# Mutating a nanobody against the Veg protein

Target, the Veg protein from Lactobacillales: MPSTIDKIKSELTDNKGMPVTITTQLGRKKAKQQKGILKEVYPSVFIVELNDDTFVDRVSYSYTDVLTENIKLEFGDESVVE

Starting nanobody (both chains numbered sequentially): QVQLQESGGGLVQAGESLRLSCAASGGILSRYDLGWFRQAPGKEREFVASIDWSSGSTYAMDFVKGRFTISRDNSKNTLYLQMNSLKPEDTAVYYCAAIEIYMSGGKLHVDLYWGQGTQVTVSS

All structures and binding outcomes here were computed; none was measured.

## 1. Y59F/L108V/V110T

Y59F/L108V/V110T ranked far worse than the starting design, which remained the incumbent. Originally, the binder's CDR2 Tyr59 lay against target Ile5. In CDR3, Leu108 touched target Glu11, Val66 and Leu73, while Val110 met target Val66 and Leu67. The mutant could not be placed reliably. Shortening one hydrophobic side chain and making another polar may have undermined the fit to this greasy patch.

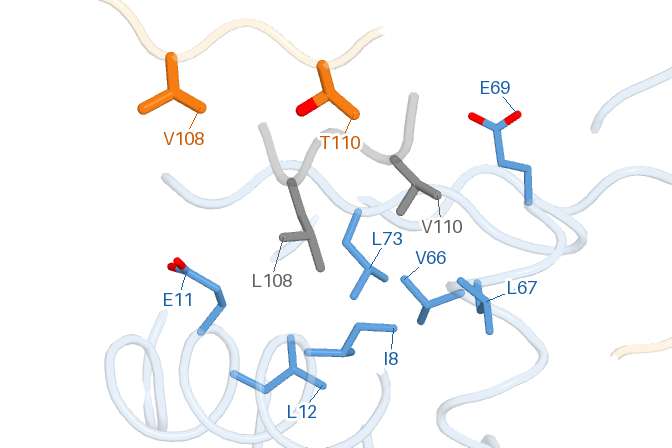
L108V and V110T, overlaid on the earlier pose near target Val66, Leu67 and Leu73, with old side chains gray, new ones orange and target residues blue. Each close-up shows one of several predicted models, with close polar atoms joined by dashes; a bond that most other predictions lack is treated as absent in the text.

## 2. I28T/L34M

I28T/L34M was predicted to bind better and became the incumbent. Neither of these CDR1 positions touched the target consistently, before or after, so the contacts did not explain the gain. An indirect effect on the loop's shape was possible.

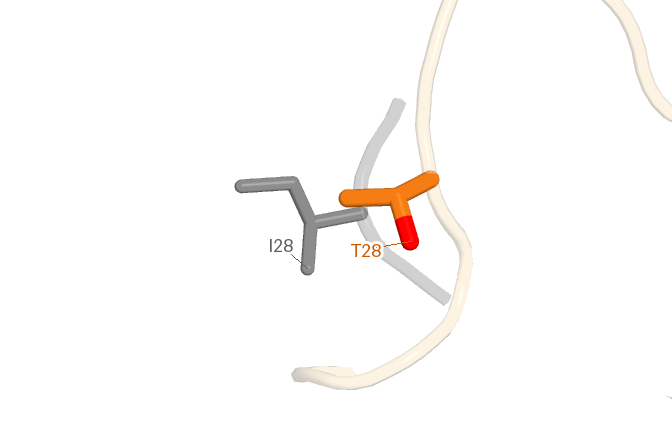
I28T, with no target residue near enough to draw.

## 3. R31K/S57A

The calculation favored R31K/S57A, and both mutations were carried forward. The binder's CDR1 position 31 stayed positive and made no lasting target contact. In CDR2, Ala57 rested against target Met1, as Ser57 had. Dropping a hydroxyl may have suited that nonpolar neighbor, although neither mutation was tested alone.

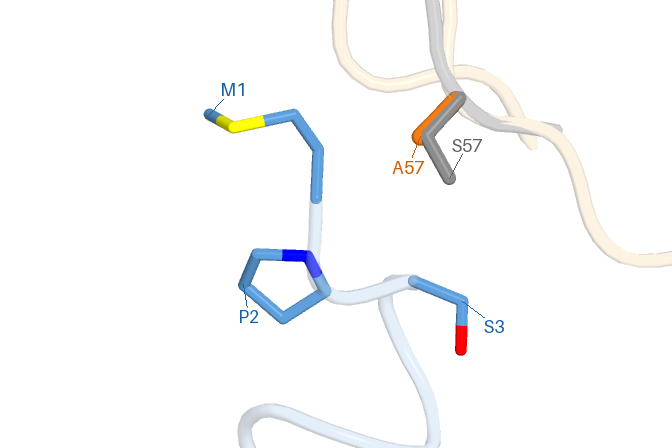
S57A beside target Met1, Pro2 and Ser3.

## 4. G106M/L108I

G106M/L108I scored far below the incumbent. Both CDR3 positions kept their backbone hydrogen bonds, 106 to target Phe75 and 108 to target Leu73. The binder's Met106 added packing against Phe75, while Ile108 kept target Glu11 but traded side-chain contact with Leu73 for Leu12 and Phe75. Extra contacts did not mean a better fit; perhaps the new shapes strained the backbone pairing.

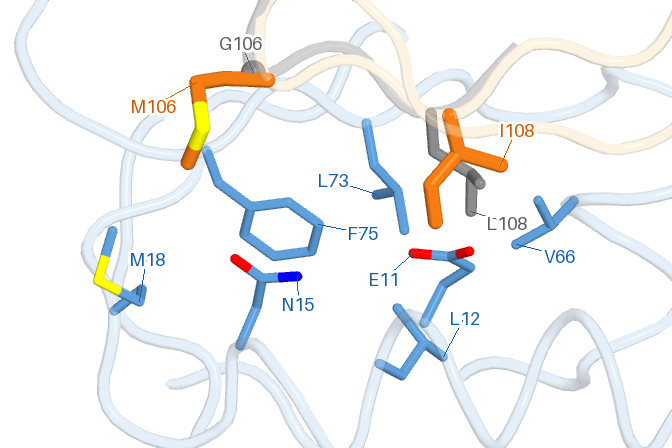
G106M and L108I near target Glu11, Leu12, Leu73 and Phe75.

## 5. Y59F/K107I

Y59F/K107I ranked about level with the incumbent and was not kept. Without the tyrosine hydroxyl, the binder's Phe59 still touched target Ile5 but no longer Ser3. In CDR3, Ile107 leaned on target Glu74, which Lys107 had only grazed. Neither the hydroxyl nor the lysine's charge seemed essential, which suggested that the first mutant's trouble lay in CDR3.

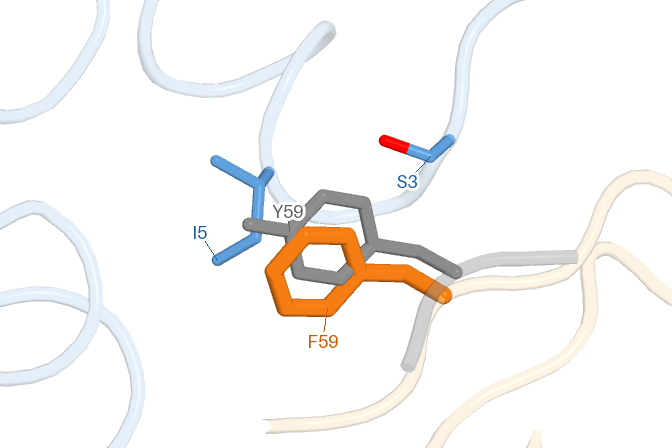
Y59F next to target Ser3 and Ile5.

## 6. D52N/T58I/I101P

D52N/T58I/I101P was strongly disfavored. In the incumbent, CDR2 Asp52 formed a salt bridge with target Lys7, Thr58 brushed target Ser3, and CDR3 Ile101 sat against target Ile8. No dependable binding pose emerged for the mutant. Asparagine removed the bridging charge, and proline restricts the backbone, so either could have been responsible.

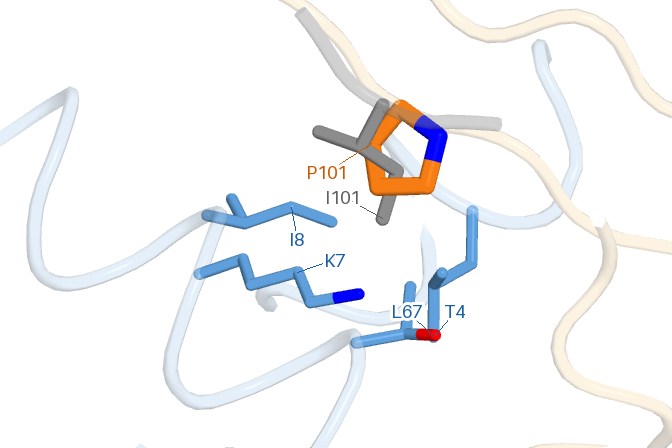
I101P near target Thr4, Lys7 and Ile8.

## 7. D33L/G105Y/V110E

D33L/G105Y/V110E was predicted to bind far worse. The binder's CDR1 Asp33 had hydrogen-bonded to target Thr4 and paired with target Lys7, and leucine's side chain could do neither. Glu110 put a charge where binder valine had met target Val66 and Leu67, while binder Gly105 had scarcely reached target Glu74. With the mutant's placement uncertain, these chemical mismatches were only plausible causes.

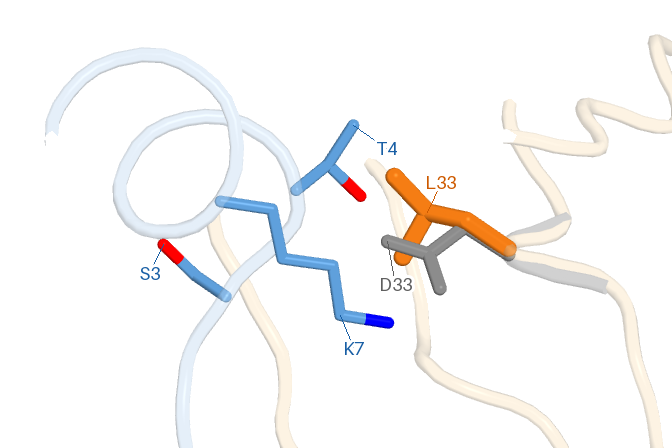
D33L, overlaid on the earlier pose beside target Ser3, Thr4 and Lys7.

## 8. Y59E/G106A

The modelled interaction got weaker with Y59E/G106A, and the incumbent stayed. The binder's Glu59 retained the tyrosine's contacts and added hydrogen bonds to target Ser3 and the backbone of Thr4 and Ile5. An acid suits the start of a helix, where backbone NH groups lack partners. However, binder Asp33 lost its bond to the Thr4 backbone. Binder Ala106 still bonded to target Phe75, though replacing glycine may have cost useful flexibility.

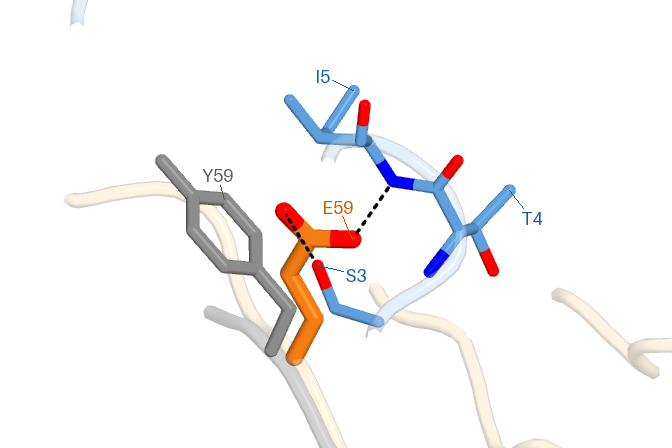
Y59E beside target Ser3, Thr4 and Ile5.

## 9. A57M/D111H/L112K

A57M/D111H/L112K scored above the incumbent and replaced it. The binder's longer Met57 extended alanine's contact with target Met1 to Pro2 and Ser3. In CDR3, Leu112 had merely rested against target Glu69, whereas Lys112 formed a salt bridge with it and hydrogen-bonded to the backbone of target Leu67. Binder position 111 had no stable contact either way. Wider packing and complementary charge both probably helped, but their shares could not be separated.

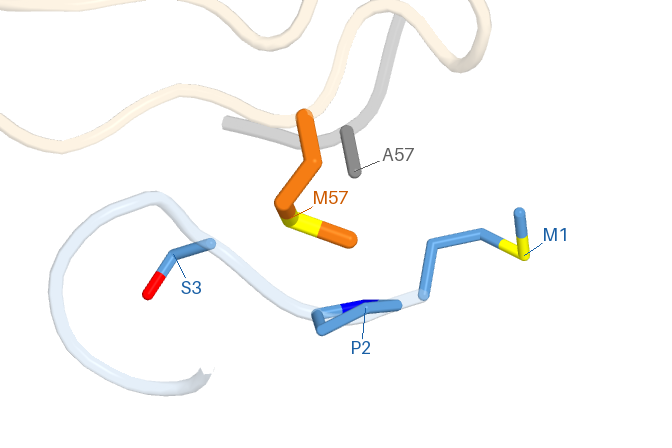
A57M alongside target Met1, Pro2 and Ser3.

## 10. S50N/S104N/K107L

S50N/S104N/K107L ranked far below the new incumbent. The binder's CDR2 Asn50 preserved serine's hydrogen bond to target Thr4, position 104 still had no regular partner, and Leu107 settled against target Glu74. Elsewhere, binder Ile101 gained target Thr4 and Met57 lost target Ser3. These small shifts hardly explained the drop. Since isoleucine had been tolerated at 107, crowding by Asn50 was one possibility.

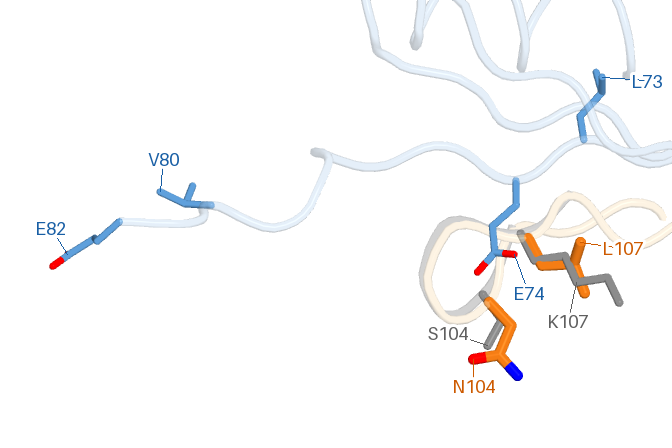
K107L and S104N near target Leu73, Glu74, Val80 and Glu82.

## 11. I101L/K107R

With I101L/K107R, the modelled interaction became much weaker. The binder's Leu101 still met target Ile8, and Arg107, like lysine, only skimmed target Leu73 and Glu74. The larger changes lay elsewhere: binder Asp52 gave up its salt bridge to target Lys7 for contacts with Met1, Asp33 stopped packing against Lys7, and Ser50 lost its bond to target Thr4. Leucine's different branching may have displaced this polar network.

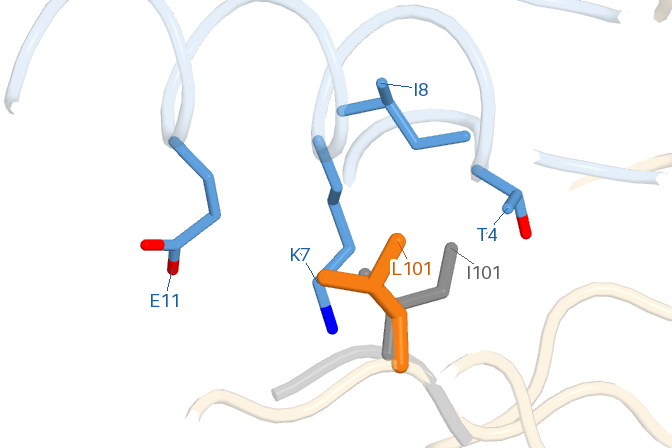
I101L among target Thr4, Lys7, Ile8 and Glu11.

## 12. D33N/G106Y

D33N/G106Y scored far below the incumbent. The binder's Asp33 had engaged target Thr4 and Lys7, and Gly106 had bonded to the backbone of target Phe75. The mutant's position on the target was left unresolved. Asparagine could not form the salt bridge, and tyrosine added considerable bulk in place of glycine, but the two effects were confounded.

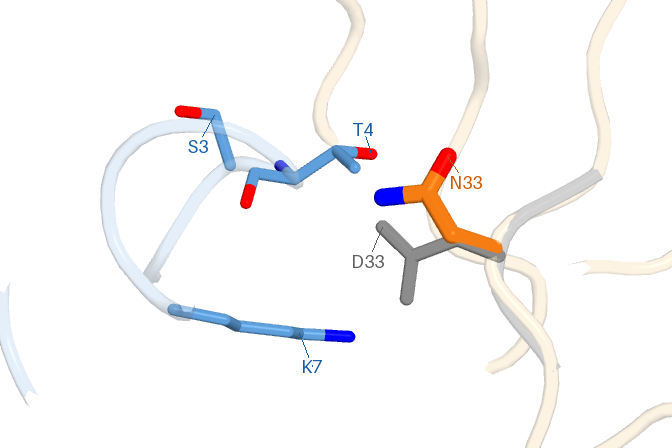
D33N, overlaid on the earlier pose near target Ser3, Thr4 and Lys7.

## 13. D52G/Y59F

The calculation heavily disfavored D52G/Y59F. The binder's Gly52 lost the salt bridge to target Lys7 and found no lasting replacement, while the ring at binder position 59 moved from target Ile5 to Thr64. Because Y59F had been tolerated in the fifth mutant, losing Asp52 was the likelier cause.

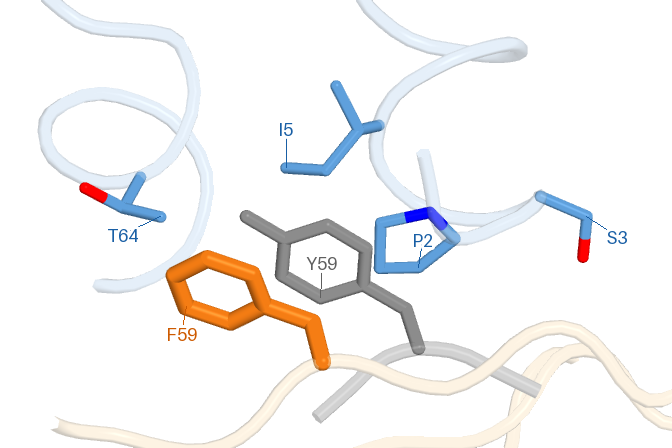
Y59F with target Pro2, Ser3, Ile5 and Thr64.

## 14. D33S/Y59D

D33S/Y59D was predicted to bind about as well as the incumbent, which was retained. The binder's Ser33 kept the hydrogen bond to target Thr4 but lost Lys7. Binder Asp59 stayed against target Ile5 and added bonds to Ser3 and the backbone of Thr4 and Ile5, while binder Ser55 gained a bond to the backbone of target Pro2. The salt bridge from position 33 was therefore dispensable here, perhaps because the new bonds compensated.

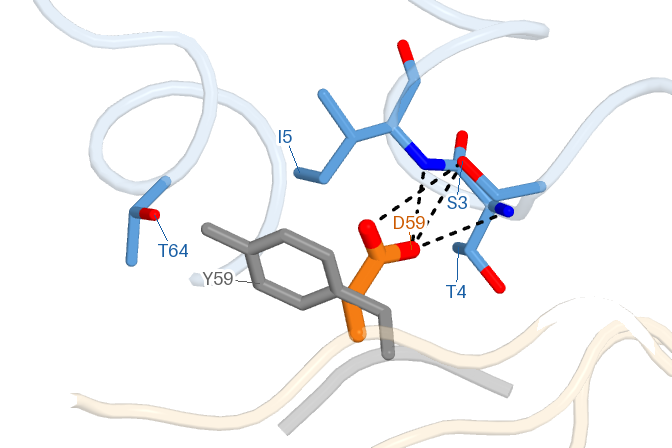
Y59D near target Ser3, Thr4, Ile5 and Thr64.

## 15. I101L/L108F/K112N

I101L/L108F/K112N ranked far worse. The binder's Leu101 shifted from target Ile8 to Lys7. Binder Phe108 touched target Ile8, Glu11 and Phe75 but lost Leu73, including the backbone bond. Binder Asn112 still bonded to target Leu67, without the salt bridge to Glu69. New framework contacts appeared, yet binder Met103 lost target Phe75 and Val110 lost Leu67, suggesting that the bulky ring had unseated CDR3.

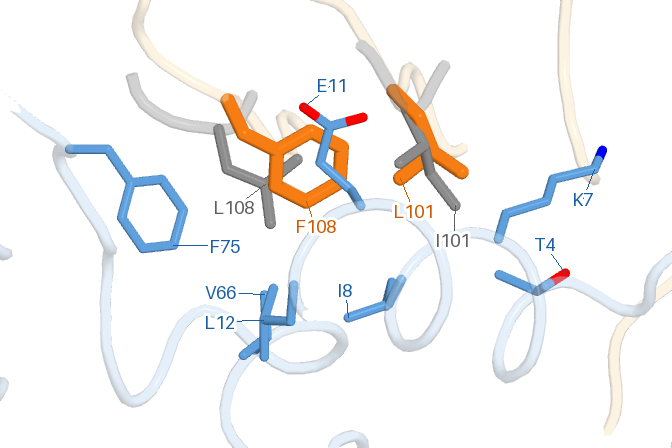
L108F and I101L near target Lys7, Ile8, Glu11 and Phe75.

## 16. S50A/G106Y

Predicted binding was much worse for S50A/G106Y. Alanine removed the binder hydroxyl that had bonded to target Thr4, and tyrosine replaced the glycine paired with target Phe75. No trustworthy arrangement of the complex was found. The twelfth mutant had shared both G106Y and this result, casting suspicion on the tyrosine without clearing S50A.

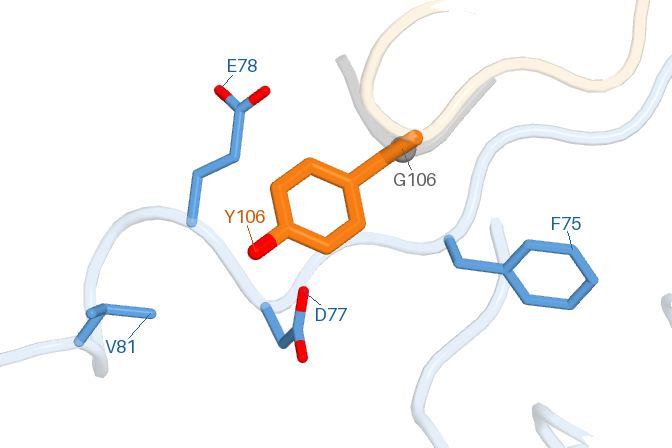
G106Y near target Phe75, Asp77, Glu78 and Val81.

## 17. M57S/E100R/G106R

M57S/E100R/G106R scored well below the incumbent, a large drop. The binder's Ser57 hydrogen-bonded to the backbone of target Met1 but no longer reached Pro2 or Ser3. Binder position 100 remained without a steady partner. Binder Arg106 kept its backbone bond to target Phe75, added another bond and touched Phe75 and Gly76. Meanwhile, binder Met103 lost target Glu11 and Val110 lost Glu69, so the local gains may have come at the expense of the rest of CDR3.

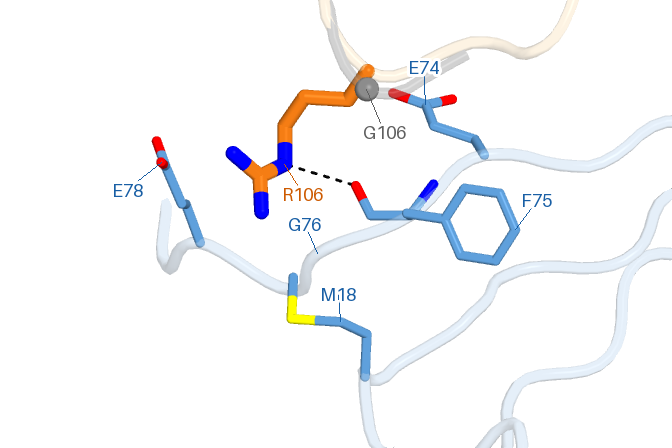
G106R near target Glu74, Phe75, Gly76 and Glu78.

## 18. M57V/V110W

M57V/V110W was strongly disfavored. The binder's Met57 had spanned the target's first three residues, and Val110 had fitted against target Val66, Leu67 and Glu69. The prediction offered no convincing pose for the mutant. Valine probably lacked methionine's reach, while tryptophan may have been too large for a site that suited a compact hydrophobic residue.

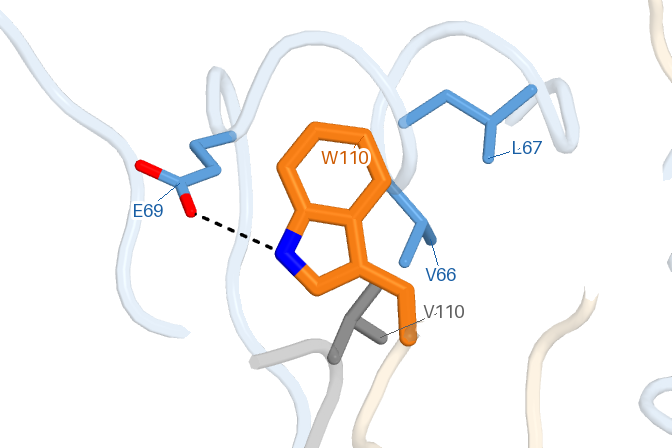
V110W against target Val66, Leu67 and Glu69.

## The best design and what the target wants

The ninth mutant was the best overall. Carrying I28T/R31K/L34M/S57M/D111H/L112K relative to the start, it ranked far better than that design and had a confidently predicted interface.

Final nanobody: QVQLQESGGGLVQAGESLRLSCAASGGTLSKYDMGWFRQAPGKEREFVASIDWSSGMTYAMDFVKGRFTISRDNSKNTLYLQMNSLKPEDTAVYYCAAIEIYMSGGKLHVHKYWGQGTQVTVSS

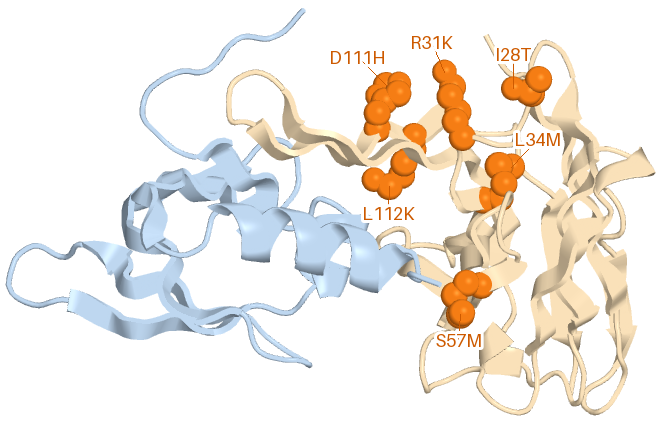
The final complex, with the target pale blue, the binder pale orange and side chains that differ from the start as orange spheres.

At the target's N-terminus, the predictions favored binder Asp52 opposite Lys7, small hydrogen-bonding residues at 33 and 50 beside Thr4, and a long, flexible Met57 across Met1 to Ser3. Binder position 59, against target Ile5, was more permissive: phenylalanine and aspartate each appeared in a mutant with unchanged ranking.

Along CDR3, they favored closely fitted hydrophobic residues: Ile101 on target Ile8, Met103 on Glu11 and Phe75, Leu108 on Glu11 and Leu73, and Val110 on Val66 and Leu67. Binder Gly106 and Leu108 paired with the target's Leu73 to Phe75 strand through their backbones, and Lys112 supplied a positive partner for target Glu69. Framework Phe47 and Met61, never mutated, covered target Leu67 and Thr64.

The calculations argued against removing the charge at binder position 52, replacing Gly106, or changing the size, branching or polarity of 101, 108 and 110. Every such mutant ranked worse, although each carried other mutations too. Overall, the predictions favored preserving this fitted core and extending contacts at its edges.